The target was a bacterial DUF952 domain-containing protein, with the sequence: MIIYHIVTPEVWEKYKDENEYAAESLEAENFIHCSYRHQLDDVLDRYYRNQEKVLILHINPHLLTAKLVAEPSTKGEVYPHIYGRINKTAIVEVQERRLWNQR

The starting binder was a nanobody, numbered sequentially along its chain: EVQVVESGGGLVQPGGSLRLSCAASGFSLSEGNYSIGWYRQAPGNQHERVAIINSYGRTNYPDSVKGRFTISRDNAKNTGYLQMNSLKSEDTAVYYCATVRYEFPIIIGKYWGQGTQVTVSS

Predicted complex (target, then binder):
């Protein structure tokens, strides 16, 4: 049931005193990208391999105030999308993940 | 080459309507994940997004234009539209169309037009 959002420490620091988090994609695409657990490692490997470390937000979707929609990517695989800012009360864990051997 | 061109601006009286068009070339709105956004800038102000439609057709508007502005897209014509009704003098601005291409979870391109002037005055 937990869904996951990947953010860099630099971006996350900007929201340390805020009640809500907003990814750049919310402005650009109208939703925040998330992953189910089984998708998380592939997304990290495919798109974040140039990062020394990232933060993984563990989100309880029952606690979200924004609308959660499961939508297919262009390749057909379904991902959870949050149509709005993420209230921090829905973030149940912030996990540091170090990414080694990224090209 | 990739290009986005706005059209449809002009002079209109308060309460009037205009329809703006955002024609894309050099890429296809139906190939990939593209959002279309309309932004405006009045002299001395920052850009304000007034409408967005994503590749799933979901839209959003700020309260200042909600109920008066409607964004749409026609992927077959490679064109986005902004229908502006019940126009007010405070809607006077240069209006810009932007398209954003994304490949989940990242944005891979942003393309802006040069803008079209909308003037609402009696």
């Amino acid at each position: 049931m937990i869904i996951y959002h990947i953010v860099t420490p630099e971006v996350w620091e900007k929201y340390k005193d805020e009640n809500e988090y907003a990814a750049e994609s919310l402005e650009a695409e109208n939703f925040i990208h998330c992953s189910y657990r089984h998708q998380l490692d592939d997304v990290l490997d495919r798109y974040y391999r140039n990062q020394e470390k990232v933060l993984i937000l563990h989100i309880n979707p029952h606690l979200l105030t924004a609308k959660l929609v499961a939508e297919p990517s262009t390749k057909g695989e379904v991902y959870p999308h949050i149509y709005g800012r993420i209230n921090k009360t829905a973030i149940v864990e912030v996990q540091e993940r170090r990414l080694w051997n990224q090209r | 080459e990739v290009q986005v061109v706005e059209s449809g601006g002009g002079l209109v009286q308060p309460g009037g309507s205009l329809r703006l068009s955002c024609a894309a070339s050099g890429f296809s709105l139906s190939e990939g994940n593209y959002s279309i956004g309309w932004y405006r800038q009045a002299p001395g102000n920052q850009h304000e997004r007034v409408a967005i439609i994503n590749s799933y057709g979901r839209t959003n508007y700020p309260d200042s234009v909600k109920g008066r502005f409607t964004i749409s897209r026609d992927n077959a014509k490679n064109t986005g539209y902004l229908q502006m009704n019940s126009l007010k003098s405070e809607d006077t601005a240069v209006y810009y169309c932007a398209t954003v291409r994304y490949e989940f979870p990242i944005i891979i391109g942003k393309y802006w037009g040069q803008g079209t002037q909308v003037t609402v005055s009696s």

All structures and outcomes described here were computed, and none was measured.

The first candidate, Asn54Ser in CDR2, was a poorer predicted binder than the starting design. Asn54 had hydrogen-bonded to target Tyr83 and to the backbone of target Glu29. Serine kept no stable contact, probably because it was too short to bridge these partners. The binder shifted, and despite some new contacts its Arg49 lost a salt bridge to target Glu27. The starting design remained the incumbent.

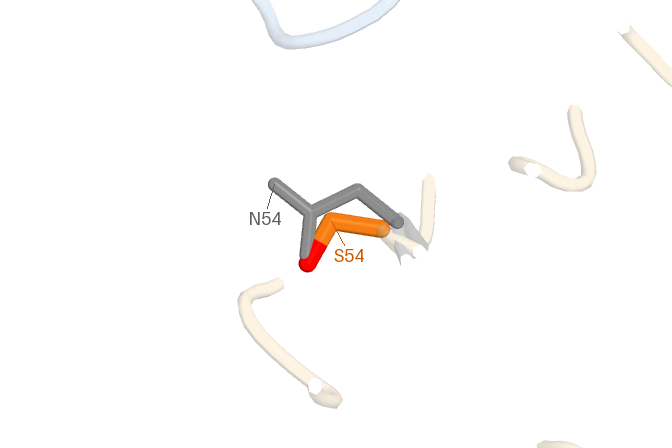
Asn54Ser, with the old binder overlaid on the new pose, the old side chain gray and the new orange; target residues, blue elsewhere, are too distant to appear. Each close-up shows one of several predicted models, with close polar atoms joined by dashes; the text counts only contacts that most of the models share.

Pro105Arg, in CDR3, was predicted to be tolerated, but brought no gain and was not kept. Proline had rested against target His33, Tyr47 and Tyr48. Arginine lay against target His33 and Val43 and hydrogen-bonded to the target's Ser35 and Cys34 backbone. These bonds may have been offset by the lost tyrosine contacts and by reduced packing at binder Phe104 and Ile107.

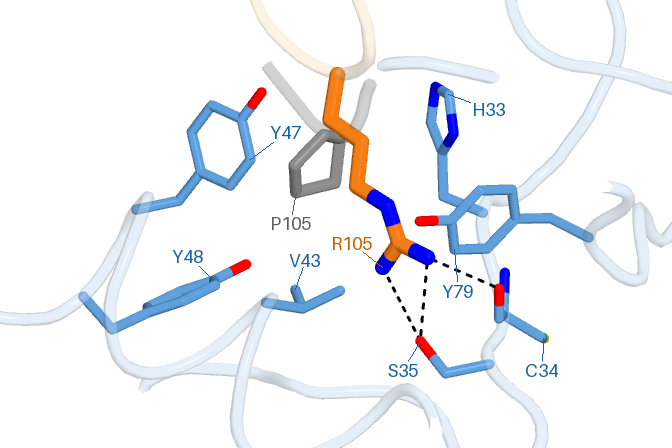
Pro105Arg among target His33, Cys34, Ser35, Val43, Tyr47 and Tyr48.

With Ile52Leu/Tyr56Arg, predicted binding was reduced. Tyr56 had fitted against target Phe31, Glu71, Pro72 and His81 and hydrogen-bonded to the Pro72 backbone, whereas arginine offered only a salt bridge to target Glu29. Leu52 kept its contact with target Asn30, but the binder moved, breaking bonds from its Arg49 to target Glu27 and from its Asn54 to target Tyr83. Loss of the aromatic ring was a plausible cause, although neither replacement was tested alone.

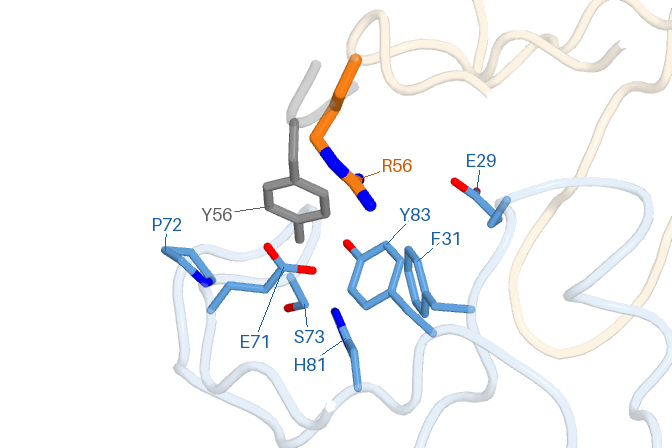
Tyr56Arg with target Glu29, Phe31, Glu71, Pro72 and His81.

Gly32Tyr/Arg58Ile was a far poorer predicted binder than the incumbent. Gly32 had made no lasting contact, while Arg58 had lain along target Val69 and Tyr83, hydrogen-bonded to that tyrosine and formed a salt bridge with target Glu71. Isoleucine can supply neither polar interaction, and tyrosine in place of glycine might also have distorted CDR1. The candidate could not be placed reliably on the target, so both explanations remained conjectural.

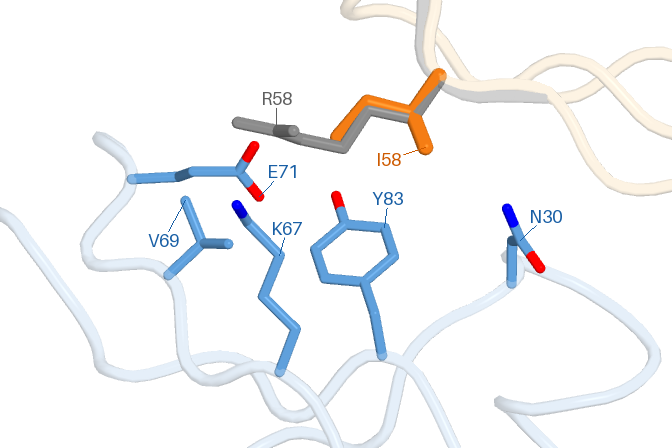
Arg58Ile overlaid on the incumbent's pose, near target Val69, Glu71 and Tyr83.

With Tyr102Leu/Pro105Asp, the modelled interface improved, and this candidate became the incumbent. Leu102 preserved the tyrosine's contact with target Glu29. Asp105 stayed against target His33 and exchanged proline's packing with target Tyr47 and Tyr48 for a hydrogen bond to Tyr48, whose hydroxyl is a natural partner for a carboxylate. Binder Asn33, Ser35 and Asn54 also gained contacts with target Glu29, suggesting a closer fit around that residue. The benefit could not be assigned to either replacement individually.

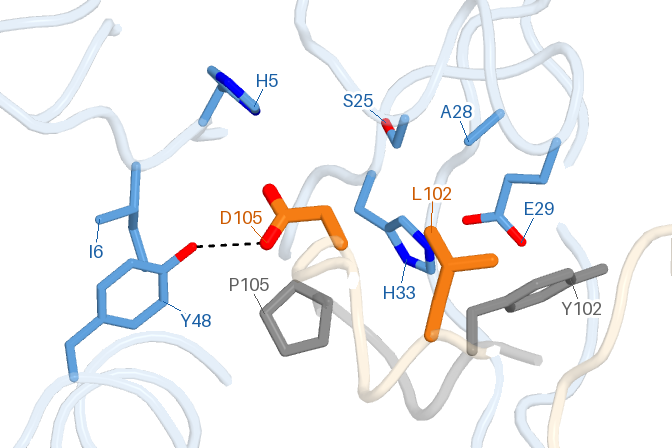
Tyr102Leu/Pro105Asp with target residues including Glu29, His33 and Tyr48.

Ser35Phe/Ile52Gly was predicted to be damaging. Binder Ser35 had hydrogen-bonded to the backbone of target Ala28, a residue that phenylalanine, lacking a hydroxyl, could only lean against. Ile52 had covered target Glu29 and Asn30, but glycine merely grazed Asn30, probably leaving a gap. The salt bridge from binder Arg49 to target Glu27 and the hydrogen bond from binder Asn60 to target Asn30 also disappeared.

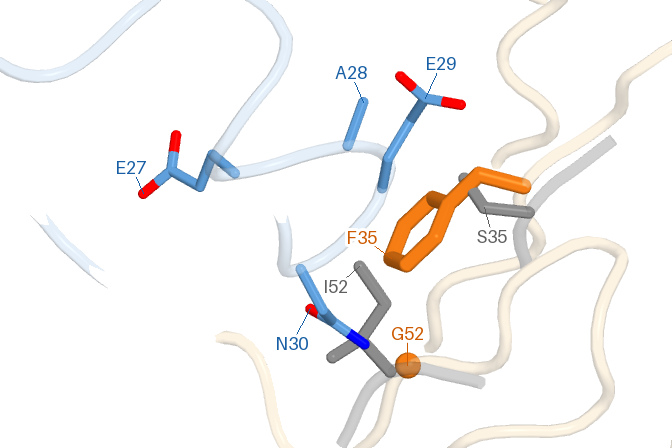
Ser35Phe/Ile52Gly beside target Glu27, Ala28, Glu29 and Asn30.

Val100Ala left predicted binding essentially unchanged, and the incumbent was retained. Both valine and alanine made only glancing contact with target Ala28, and binder Leu102 gained a contact with that residue in the candidate. The extra methyl groups of valine apparently contributed little.

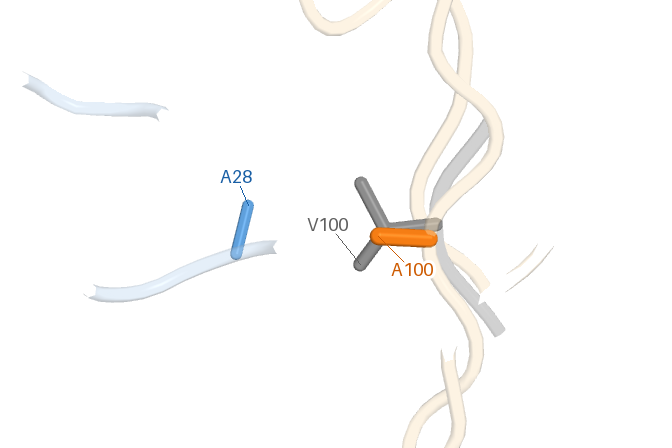
Val100Ala next to target Ala28.

The modelled interface deteriorated sharply with Asn54Tyr/Phe104Leu, and no dependable binding arrangement emerged. A tyrosine may have been too large for the site where Asn54 linked target Glu29 and Tyr83. Phe104 had nestled among target His33, Val43, Tyr47 and Tyr79, a largely aromatic group that leucine would be expected to fill less well. Either replacement, or both, could have been responsible.

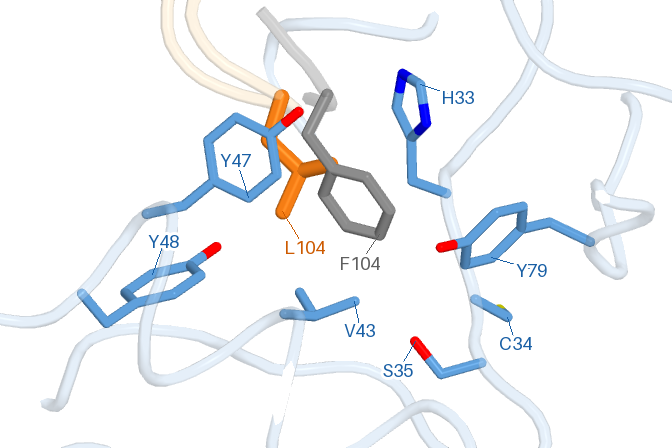
Phe104Leu among target His33, Val43, Tyr47 and Tyr79.

Ser35Thr, in CDR1, gave a poorer predicted binder. Threonine retained both the hydrogen bond to the backbone of target Ala28 and the packing against target Glu29, so the contacts did not explain the result. Limited room for the added methyl group was one possibility, compatible with the earlier candidate that carried phenylalanine here.

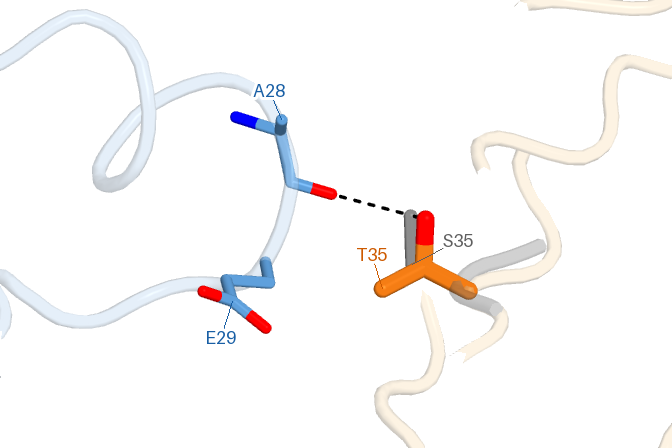
Ser35Thr beside target Ala28 and Glu29.

Ile52Gln/Asn60Ser was predicted to be tolerated without advantage and was not carried forward. Like isoleucine, Gln52 lay against target Glu29, and its amide added hydrogen bonds to the target's Asn30 side chain and to the backbone of Glu27, Ala28 and Asn30. The shorter Ser60, however, lost the hydrogen bond that Asn60 had made to target Asn30 and scarcely reached that residue. A gain at one position may have cancelled a loss at the other.

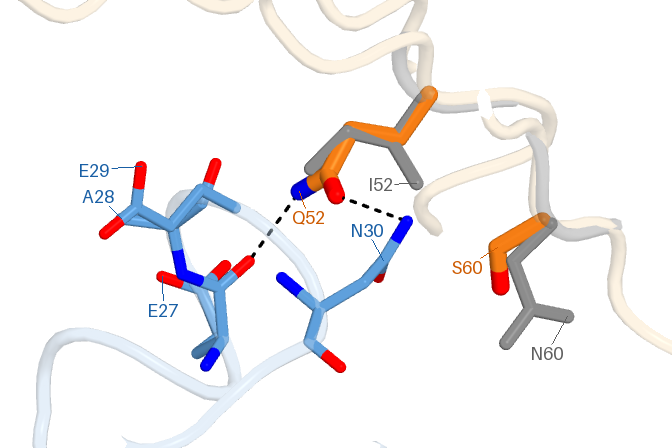
Ile52Gln/Asn60Ser along target Glu27, Ala28, Glu29 and Asn30.

For Asn54Ser/Ile107Leu, predicted binding was greatly reduced, and the binder's position on the target became uncertain. In the incumbent, Asn54 had bonded to target Glu29 and Tyr83, and Ile107 had touched target Glu24 and Ala28. Because Asn54Ser had already been unfavorable by itself, the missing amide was the likelier cause.

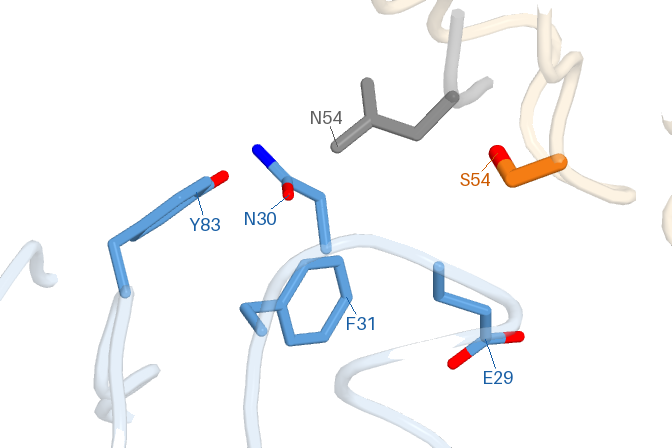
Asn54Ser with target Glu29, Asn30, Phe31 and Tyr83.

Asn54Arg was predicted to be severely damaging, and it yielded no credible model of the complex. This single replacement tied a large loss directly to position 54. Arginine can donate hydrogen bonds, but its long, charged side chain probably could not reproduce the compact link between the target's Glu29 backbone and Tyr83. Together with the serine and tyrosine candidates, it suggested that the site required both the size and the bonding pattern of asparagine.

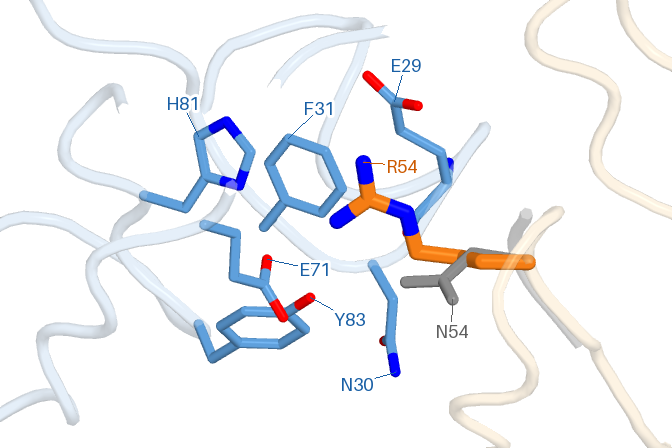
Asn54Arg overlaid on the incumbent's pose, near target Glu29, Phe31 and Tyr83.

Ile107Leu alone produced a better predicted binder, which became the incumbent. Isoleucine had packed against target Glu24 and Ala28, yet leucine had no persistent target contact. Elsewhere, binder Glu103 gained packing and a hydrogen bond with target Tyr47, and binder Asn33 met target Thr74, while binder Asn33, Ser35 and Asn54 each gave up a contact with target Glu29. The benefit was thus probably indirect, perhaps through a resettling of CDR3. The result also pointed to serine as the liability in Asn54Ser/Ile107Leu.

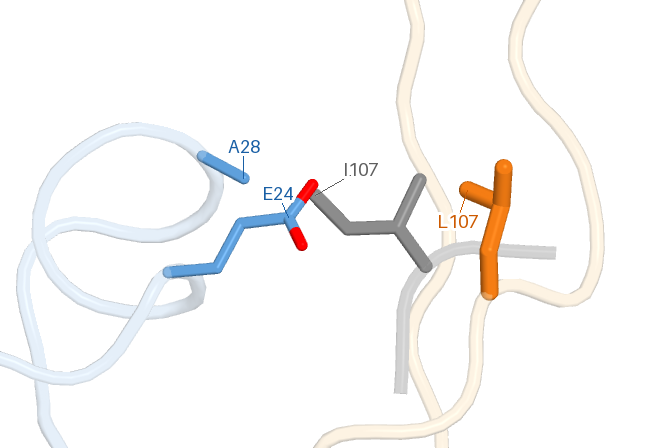
Ile107Leu with target Glu24 and Ala28.

Tyr56Ile/Arg58Leu caused the modelled interface to deteriorate markedly. Ile56 touched only target Thr74, abandoning the tyrosine's site at target Phe31, Glu71, Pro72 and His81. Leu58 just brushed target Glu71 and Tyr83 and could not replace the arginine's salt bridge. Binder Asn54 also lost its hydrogen bonds, suggesting that these CDR2 residues held one another in place. Neither new contacts elsewhere nor removal of a positive charge near target Lys67 made up the deficit.

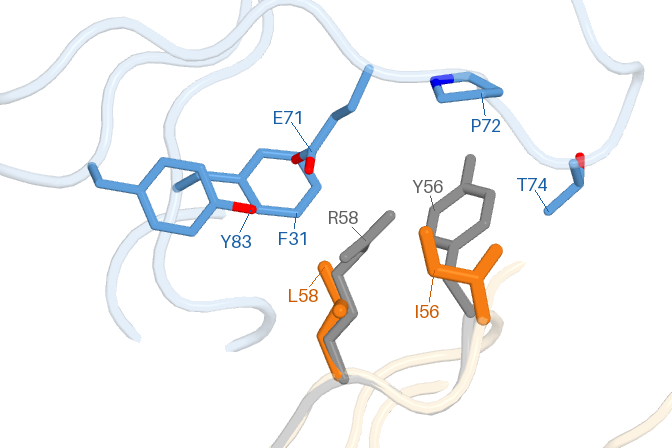
Tyr56Ile/Arg58Leu, with the old binder overlaid on the new pose, beside target Phe31, Glu71, Pro72, Thr74 and Tyr83.

Glu31Asp/Ile52Phe was a much poorer predicted binder, with no well-defined placement on the target. Glu31 had formed no steady contact, whereas Ile52 had sat against target Ala28, Glu29 and Asn30. Crowding of this segment by a rigid phenyl ring seemed the more likely explanation, although an effect of the shorter acid in CDR1 could not be excluded.

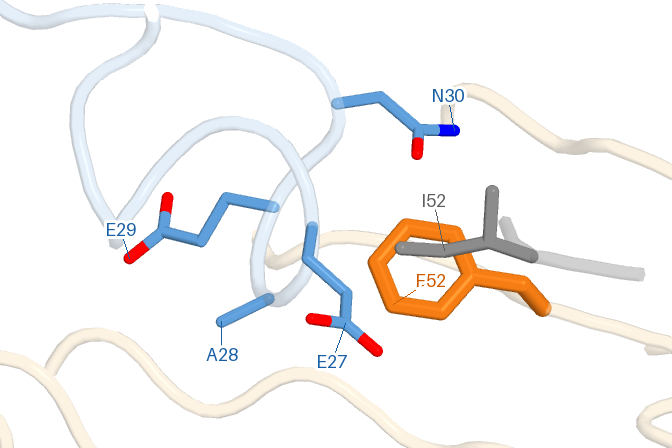
Ile52Phe beside target Glu27, Ala28, Glu29 and Asn30.

Asn33Gly was predicted to be advantageous and was adopted. Asparagine had rested against target Thr74, which glycine hardly reached. Binder Leu102 and Phe104 gained backbone hydrogen bonds to target Glu29 and Tyr48, respectively, and binder Ser35 regained its packing against target Glu29. In exchange, hydrogen bonds from binder Ser35, Glu103 and Phe104 to target Ala28, Tyr47 and His33, respectively, were lost. The flexibility of glycine may have let the loops settle more favorably, but this mixed exchange offered no clear explanation.

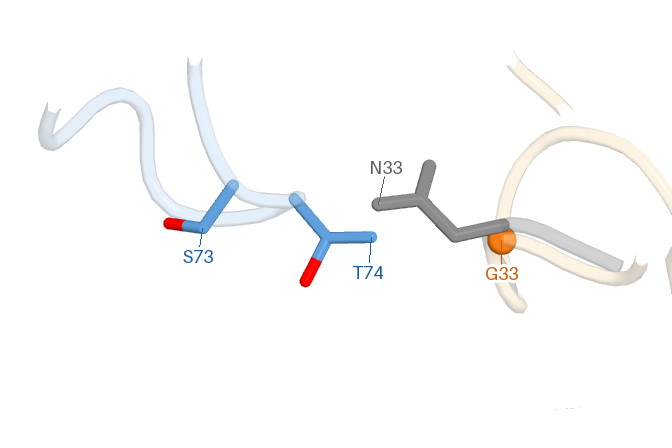
Asn33Gly near target Ser73 and Thr74.

The best design overall carried Asn33Gly/Tyr102Leu/Pro105Asp/Ile107Leu. It was a far better predicted binder than the starting nanobody, and its interface was modelled with confidence. Its sequence was: EVQVVESGGGLVQPGGSLRLSCAASGFSLSEGGYSIGWYRQAPGNQHERVAIINSYGRTNYPDSVKGRFTISRDNAKNTGYLQMNSLKSEDTAVYYCATVRLEFDILIGKYWGQGTQVTVSS

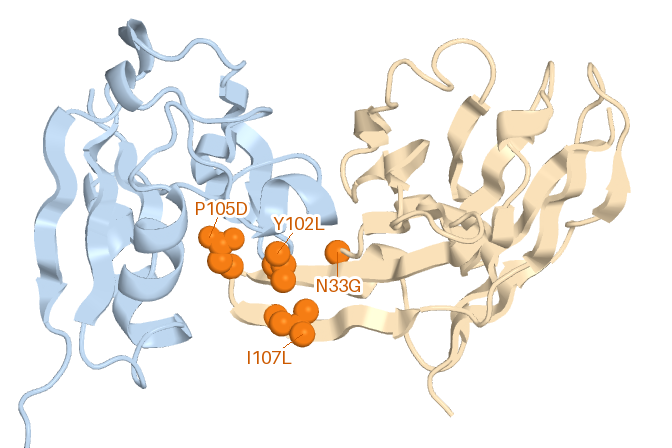
The final complex, with the target pale blue, the binder pale orange and the side chains that differ from the start shown as orange spheres.

Taken together, the predictions favored a binder that preserved its CDR2 contacts. These called for a compact amide at position 54 to link the target's Glu29 backbone and Tyr83, an aromatic side chain at 56 against target Phe31, Glu71, Pro72 and His81, and a long, positive one at 58 to pair with target Glu71. The evidence was firmest for Asn54, since Tyr56 and Arg58 were replaced only in combinations. Binder Tyr39 and Arg49, which were never varied, held target Glu27, and binder Asn60 bonded to target Asn30. In CDR3, the ring of Phe104 occupied the patch formed by target His33, Val43, Tyr47 and Tyr79, flanked by binder Glu103 and Ile106.

The predicted gains came from around this core, with glycine at binder position 33, leucine at 107, and leucine at 102 paired with aspartate at 105. They may have owed much to loop shape, because among these residues only Leu102 was a clear contact in the final model. Alanine at 100 was tolerated, as were arginine at 105 and glutamine at 52 together with serine at 60. The predictions disfavored shorter or bulkier replacements for Asn54 and even modest enlargement of binder Ser35. On the evidence of paired replacements, they also argued against glycine or phenylalanine at 52, loss of the rings at 56 and 104, and an aliphatic side chain in place of Arg58.